Researcher: The target is UDP-2,3-diacylglucosamine hydrolase from Betaproteobacteria, and the binder is a nanobody.

Target sequence: MLTIAGTARFISDLHLRAERPDLTARFAAFLADTAAAKIEALFILGDLFEYWIGDDDLADPFNAQVCKLLRDLADRGTRIYFIAGNRDFLIGGTFAAAAGMRLLSDVETVGAGGTATLLMHGDTVCTDDIPYQEFRRMVRSPDWQRTFLARPLAERRAEVENLRRRSAEAMQGKTAAIMDANNASIREALTAHGCTRLIHGHTHRPGHEVIQLASGNAERWVLSDWDTGRGDALEIDAAGIRRIDLSA

Starting nanobody: EVQLLESGGGLVQPGGSLRLSCAASGRTLSTAIIGWFRQAPGKGREFVATINWFNGRTYYGDSVKGRFTISRDNSKNTAYLQMNSLRAEDTAVYYCAAFFGPFGSFYDPETYYYWGQGTQVTVSS

Folding the sequences together gives this model.
């Protein structure tokens, strides 16, 4: 089990993209503060990027900019950990090495502030959405990823452009649907890993709640997505866990 | 650029059958998800069926399970929708749609970013 003796910070669902330089600036400021506060570890619980289509896309100037921001933090002594989300699970070893971060499994246990803490992006516990879980299993398989990554980069980039165009058209006058986590799946994950605290993102419903387990109470902390007027981080040290408001 | 060309729509009596075709061109289909949605007047687009080119798996909407079959011909880059035991409520414009992953869901029309022009299927006595 990974153990953090000092202070750890947690973020997710930044959905960084070139069209939102305001979010990139917020990220840069957050990383500068993290370095200044001498934070021992930063955990990124997925969806750092709006879309990641393979490490050869590090050639894109925007992606290189984000990579450099992470590398600068790592060079100043913060250990950076990454759990993939449903938008950036194709991040691999080339990007991780360039950014100075370590790739973690989809579900990870961390000792932080004296508490066994379960980390995940959060999509795996949205088990009521059976079509999504089947799709997730397929696109996370090595054979599928090898086939997709063998396509020319220009073709993969065109897919993202088309998806952004489609999403912009669909979002006119509408609010994006939020995928709900399944409470039984959450209890099962906490019990199976022997944890009394869960931190995750994905649902875009930031909050904190107590969860009843057969063995006693646990707590669930949900990170915010980043957008205009929305955003946060969690911080854990010996004094406990707290939320940092990044919405401004 | 991917182009999708539907064919096979028409008028049919209840209990009858039709076969729709969707010919795809412009790109290798190895990771393609190609499927059918339908839209009746005054309603949103309803998921009908999809086929995953990567592994051949098929998925069906609840209203068509057991009556409709989706299939493919890799040599022609064509998906087929065999519609049997047609009912009046199957009347709609049927759209072929496609995406290439890795983001989205099989059933969500927002995931599909290539669409055909649609073909009318009318089930009437």
């Amino acid at each position: 089990m990974l153990t953090i003796a000092g202070t750890a910070r947690f973020i997710s669902d930044l959905h960084l993209r070139a069209e939102r330089p305001d979010l990139t600036a917020r990220f840069a400021a957050f990383l500068a503060d993290t370095a200044a506060a001498k934070i021992e570890a930063l955990f990124i619980l997925g969806d750092l990027f709006e879309y990641w289509i393979g490490d050869d896309d590090l050639a894109d100037p925007f992606n290189a900019q984000v990579c450099k921001l992470l590398r600068d933090l790592a060079d100043r002594g913060t250990r950076i950990y990454f759990i993939a989300g449903n938008r950036d699970f194709l991040i691999g070893g080339t990007f991780a090495a360039a950014a100075g971060m370590r790739l973690l499994s989809d579900v990870e246990t961390v000792g932080a502030g004296g508490t066994a803490t379960l980390l995940m992006h959060g999509d795996t516990v949205c088990t009521d959405d059976i079509p999504y879980q089947e799709f997730r299993r397929m696109v996370r398989s090595p054979d599928w990823q090898r086939t997709f990554l063998a396509r020319p980069l220009a073709e993969r980039r065109a897919e993202v452009e088309n998806l952004r165009r489609r999403s912009a058209e669909a979002m006119q006058g509408k609010t994006a649907a939020i995928m709900d986590a399944n409470n039984a799946s959450i209890r099962e994950a906490l019990t199976a890993h022997g944890c009394t605290r869960l931190i995750h993102g994905h649902t875009h419903r930031p909050g904190h709640e107590v969860i009843q387990l057969a063995s006693g109470n646990a707590e669930r902390w949900v990170l915010s997505d980043w957008d205009t007027g929305r955003g946060d981080a969690l911080e854990i040290d010996a004094a406990g866990i707290r939320r940092i408001d990044l919405s401004a | 650029e991917v182009q999708l060309l539907e064919s096979g729509g028409g008028l049919v009596q209840p209990g009858g059958s039709l076969r729709l075709s969707c010919a795809a061109s412009g790109r290798t289909l190895s990771t393609a998800i190609i499927g059918w949605f339908r839209q009746a007047p005054g309603k949103g687009r309803e998921f009908v069926a999809t086929i995953n080119w990567f592994n051949g798996r098929t998925y069906y909407g609840d209203s068509v399970k057991g009556r409709f079959t989706i299939s493919r011909d890799n040599s022609k880059n064509t998906a087929y929708l065999q519609m049997n035991s047609l009912r009046a409520e199957d009347t709609a414009v049927y759209y072929c749609a496609a995406f290439f992953g890795p983001f989205g869901s099989f059933y969500d029309p927002e995931t599909y970013y290539y669409w055909g022009q649609g073909t009318q299927v009318t089930v009437s006595s």

What is the site like?

Modeller: It is mostly helical, with adjoining loops, and mixes aromatic, aliphatic and charged side chains. The structures, and every verdict on whether a swap strengthens, weakens or maintains binding, are computed rather than measured. Numbering runs sequentially along each chain, without an antibody scheme. Each design is compared with the incumbent, the best so far.

Researcher: What does P102F do in the binder's CDR3?

Modeller: The modelled interaction gets much weaker. Proline rests against target F89, V139, W144 and F148, whereas the phenylalanine design has no reliable placement. This hydrophobic patch may lack room for a large ring, or the loop may need proline's rigidity.

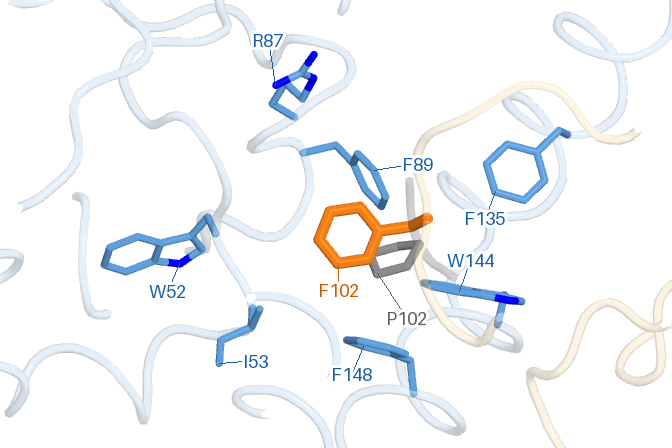
P102F near target F89, W144 and F148, with the old side chain gray, the new one orange and target residues blue. Throughout, dashed lines are the polar contacts of just the one model drawn; a bond that most other predictions lack is treated as absent in the text.

Researcher: And G104P, in the same loop?

Modeller: It is strongly disfavored by the calculation. Glycine only grazes target Y132 and F135. Proline sits against both, but binder F99 loses target F135 and binder P102 loses target V139. Restricting the backbone here probably distorts the loop.

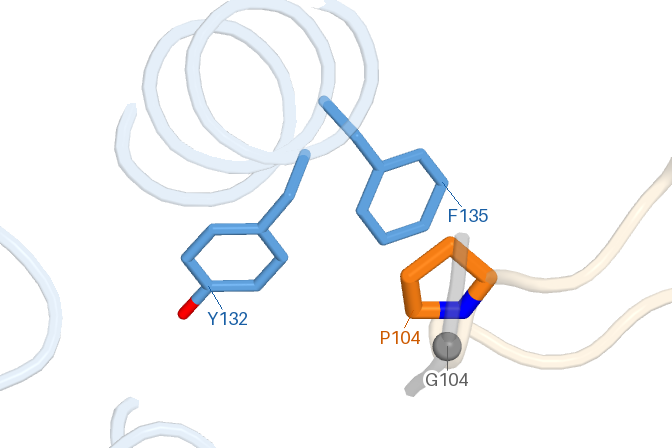
G104P beside target Y132 and F135.

Researcher: What about G104Y?

Modeller: That design is a poorer predicted binder. Tyrosine hydrogen-bonds to target D129 and meets P131, Y132 and F135, yet binder F99 and P102 lose the same contacts as with proline. Both results suggest that glycine lets its neighbours settle.

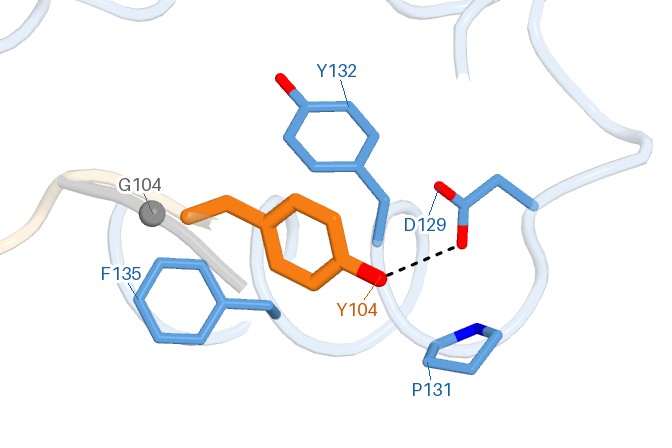
G104Y with target D129, P131, Y132 and F135.

Researcher: How does F103W, also in CDR3, fare?

Modeller: The modelled interaction gets stronger, and this design becomes the incumbent. Both rings touch target Y51, I53, R87 and L163. Tryptophan trades target F89 for F148 and V160, and hydrogen-bonds to the backbone of R87. It likely fills the pocket better, and its ring NH supplies a donor that phenylalanine lacks.

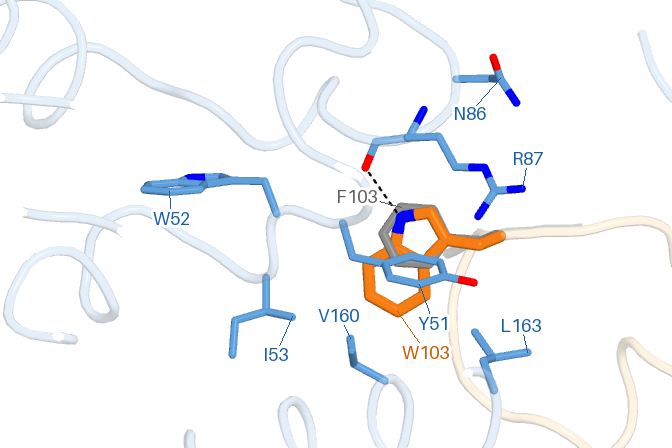
F103W among target Y51, I53, R87, V160 and L163.

Researcher: What happens with Y112E, further along CDR3?

Modeller: It is expected to reduce affinity sharply. Y112 makes a backbone hydrogen bond to target R166, and with glutamate the binder cannot be placed with confidence. Glutamate could make the same backbone bond, so that contact doesn't explain the drop.

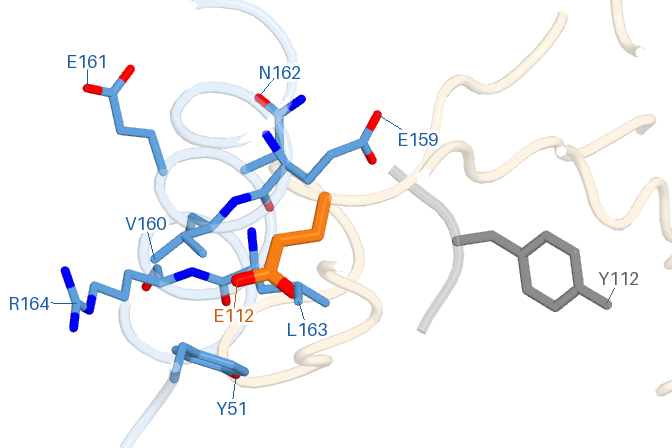
Y112E laid onto the earlier design's pose, near target E159, N162 and L163.

Researcher: And R27F, in CDR1?

Modeller: The calculation disfavors it. Arginine forms a salt bridge with target E159 and touches E155 and the like-charged R151. Phenylalanine keeps only E155, and binder W103 loses target F148. Losing the salt bridge plausibly outweighs any relief from repulsion.

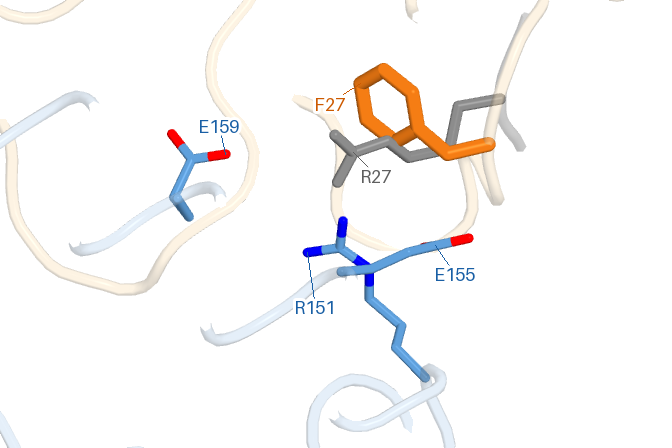
R27F near target R151, E155 and E159.

Researcher: What does N52F do in CDR2?

Modeller: It gives a better predicted binder and joins F103W in the incumbent. Asparagine touches only target M138, while phenylalanine reaches F135 too. An aromatic ring probably suits these two nonpolar side chains better than a polar amide does.

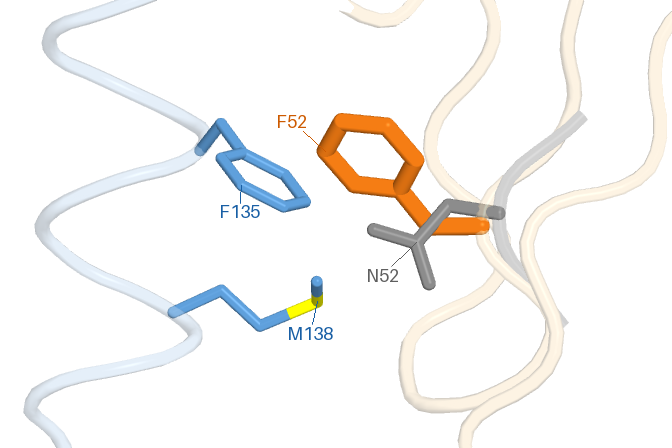
N52F beside target F135 and M138.

Researcher: Back in CDR3, how about P102G?

Modeller: The modelled interaction becomes far weaker. Proline's contacts with target F89, V139, W144 and F148 give way to an uncertain binding arrangement. Glycine removes nonpolar surface and loosens the backbone, and either could be responsible.

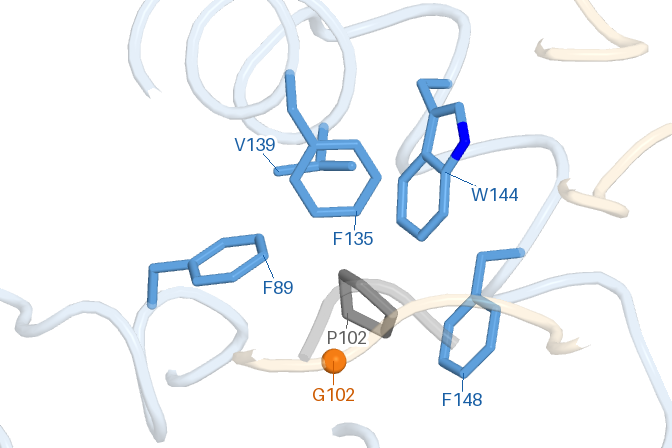
P102G laid onto the earlier design's pose, near target F89, V139, W144 and F148.

Researcher: What comes of F54K, in CDR2?

Modeller: It is expected to reduce affinity. Phenylalanine lies against target M138, D143 and W144. Lysine keeps W144, forms a salt bridge with D143 and hydrogen-bonds to T147, but leaves M138. Polar bonds compete with water, so they may not repay the lost aromatic packing.

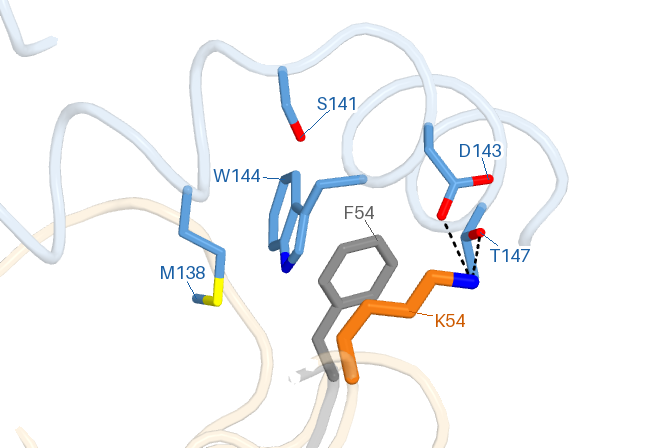
F54K with target M138, D143, W144 and T147.

Researcher: And I33T in CDR1 together with F52N in CDR2?

Modeller: Predicted binding is about the same, so the incumbent stays. Threonine barely reaches target F135, which isoleucine rests against, and asparagine keeps target M138 but loses F135. Meanwhile binder T31 and F100 gain contacts with target R151. These might offset undoing the earlier swap, though the contacts alone don't settle it.

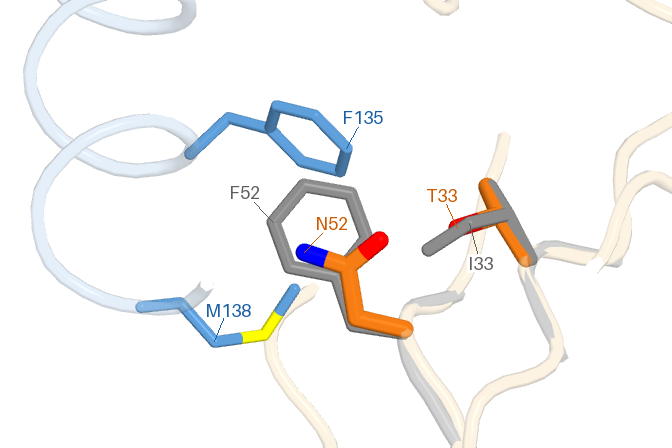
I33T and F52N beside target F135 and M138.

Researcher: What does Y113R do in CDR3?

Modeller: The modelled interaction hardly changes, and the swap isn't kept. Tyrosine hydrogen-bonds to target E159 and touches N162, L163 and R166. Arginine bonds to the backbone of target A158 and still touches E159 and N162, while neighbouring binder residues lose hydrogen bonds to R166 and N162. The tyrosine seems replaceable despite its broad contact.

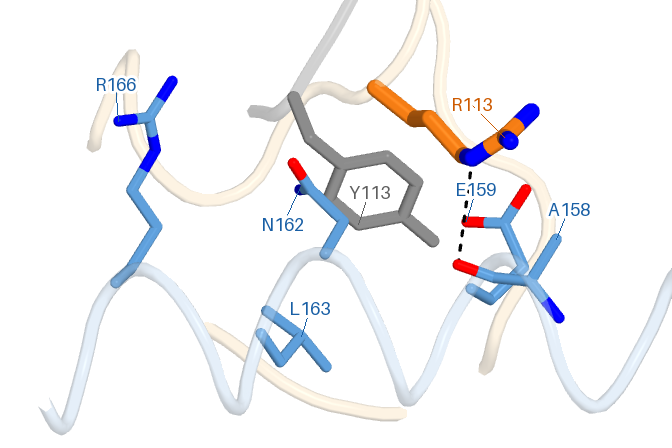
Y113R with target A158, E159, N162, L163 and R166.

Researcher: How does P102A compare?

Modeller: It is a poorer predicted binder. Alanine holds target F89 and W144 but loses V139 and F148. The penalty is milder than with glycine or phenylalanine, which suggests this CDR3 position needs a compact nonpolar side chain, with proline fitting best.

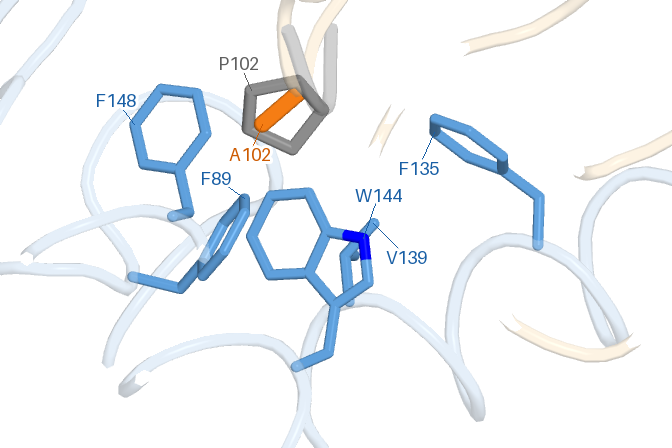
P102A among target F89, V139, W144 and F148.

Researcher: And Y59I, in CDR2?

Modeller: The calculation has no real preference, so tyrosine stays. It touches target P131 and hydrogen-bonds to E134, whereas isoleucine retains only P131. The E134 contact apparently contributes little.

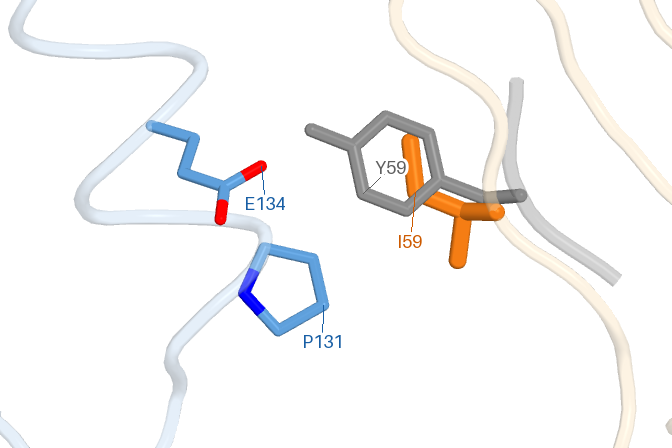
Y59I beside target P131 and E134.

Researcher: What about F99R with Y113A, both in CDR3?

Modeller: The pair is expected to enhance affinity, and both enter the incumbent. Arginine only brushes target F135, where phenylalanine was seated, and just reaches E159. Alanine keeps only a nonbonded contact with target E159. Binder G101 gains a backbone hydrogen bond to E159 and binder F100 meets target R151, although binder R27 loses its salt bridge to E159. The loop may resettle around that acid, helped by the added positive charge, but neither swap can be credited alone.

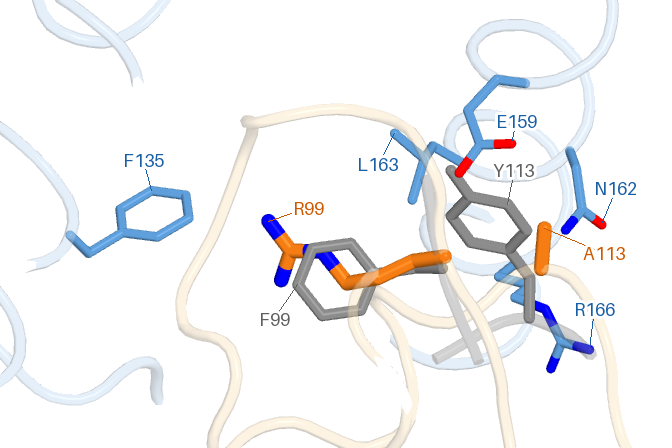
F99R and Y113A with target F135, E159, N162, L163 and R166.

Researcher: What does Y59F do?

Modeller: Expected affinity is essentially unchanged, and the incumbent stands. Phenylalanine keeps both target P131 and E134 but lacks the hydroxyl that bonds to E134. As with isoleucine, that CDR2 hydrogen bond looks dispensable.

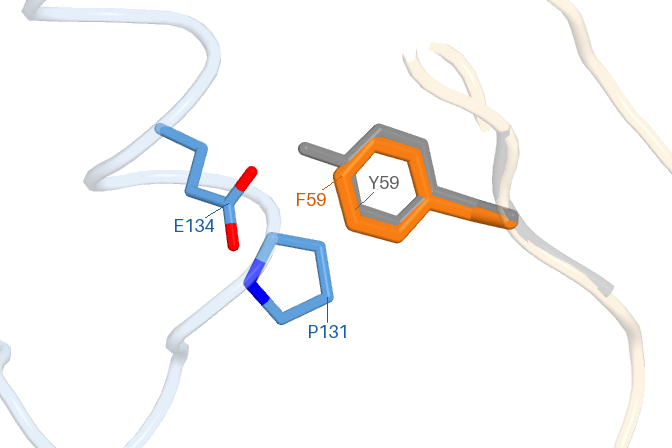
Y59F beside target P131 and E134.

Researcher: And T31F, in CDR1?

Modeller: The modelled interaction gets weaker. Threonine nestles against target W144, T147 and F148, while phenylalanine touches only T147. The ring is probably too bulky to sit there, even beside aromatic partners.

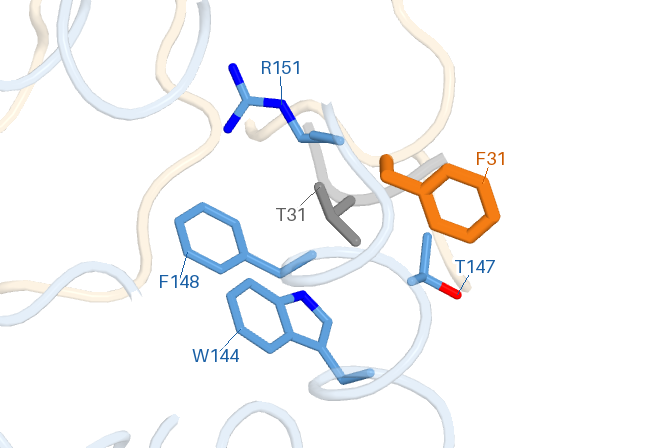
T31F near target W144, T147 and F148.

Researcher: How does G101D fare in CDR3?

Modeller: It is disfavored by the calculation. Glycine's backbone hydrogen-bonds to target E159. Aspartate touches target L163 but puts a negative charge beside E159, and the backbone bonds from binder positions 100 and 101 to that acid disappear. Repulsion is a likely cause, perhaps along with lost flexibility.

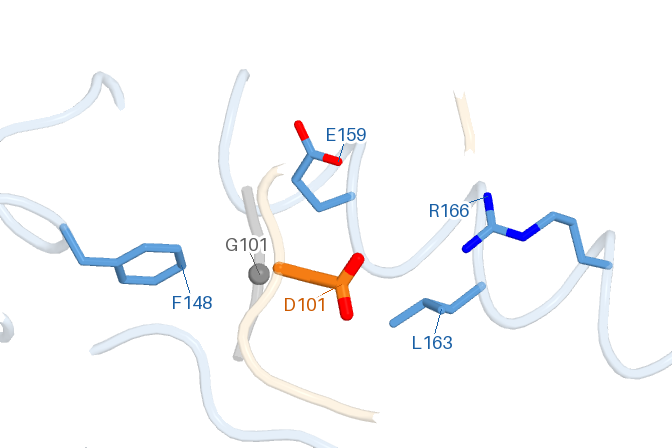
G101D near target E159, L163 and R166.

Researcher: Which design is best overall?

Modeller: The one carrying N52F, F99R, F103W and Y113A. It is a far better predicted binder than the start, and its interface is modelled with confidence.

Its sequence: EVQLLESGGGLVQPGGSLRLSCAASGRTLSTAIIGWFRQAPGKGREFVATIFWFNGRTYYGDSVKGRFTISRDNSKNTAYLQMNSLRAEDTAVYYCAARFGPWGSFYDPETYAYWGQGTQVTVSS

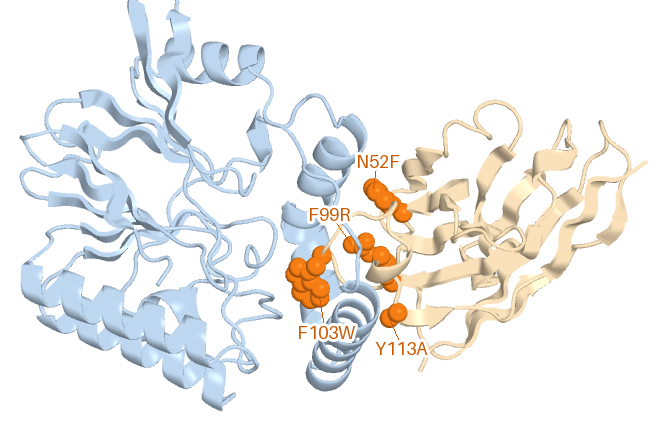
The final complex, with the target pale blue, the binder pale orange and side chains that differ from the start as orange spheres.

Researcher: So what does this target want from a binder?

Modeller: The predictions favor a closely fitted hydrophobic CDR3 tip. That means compact, rigid P102 against target F89, V139 and W144, and W103 among target Y51, I53, F148 and V160, bonded to the backbone of target R87. Glycine is preferred on either side, at binder positions 101 and 104.

Around that tip, they favor small T31 against target W144 and F148, and aromatic F52 and F54 along target F135, M138 and W144, though the case for F52 is less clear-cut. Near target E155 and E159, they favor binder R27, and R99 paired with A113. Binder Y112 is best retained, while position 59 tolerates isoleucine or phenylalanine.

They argue against bulky rings at binder positions 31 and 102, trimming P102, acids at 101 or 112, and trading the ring at 54 for lysine. New contacts are not enough to improve predicted binding when they displace packing that already fits.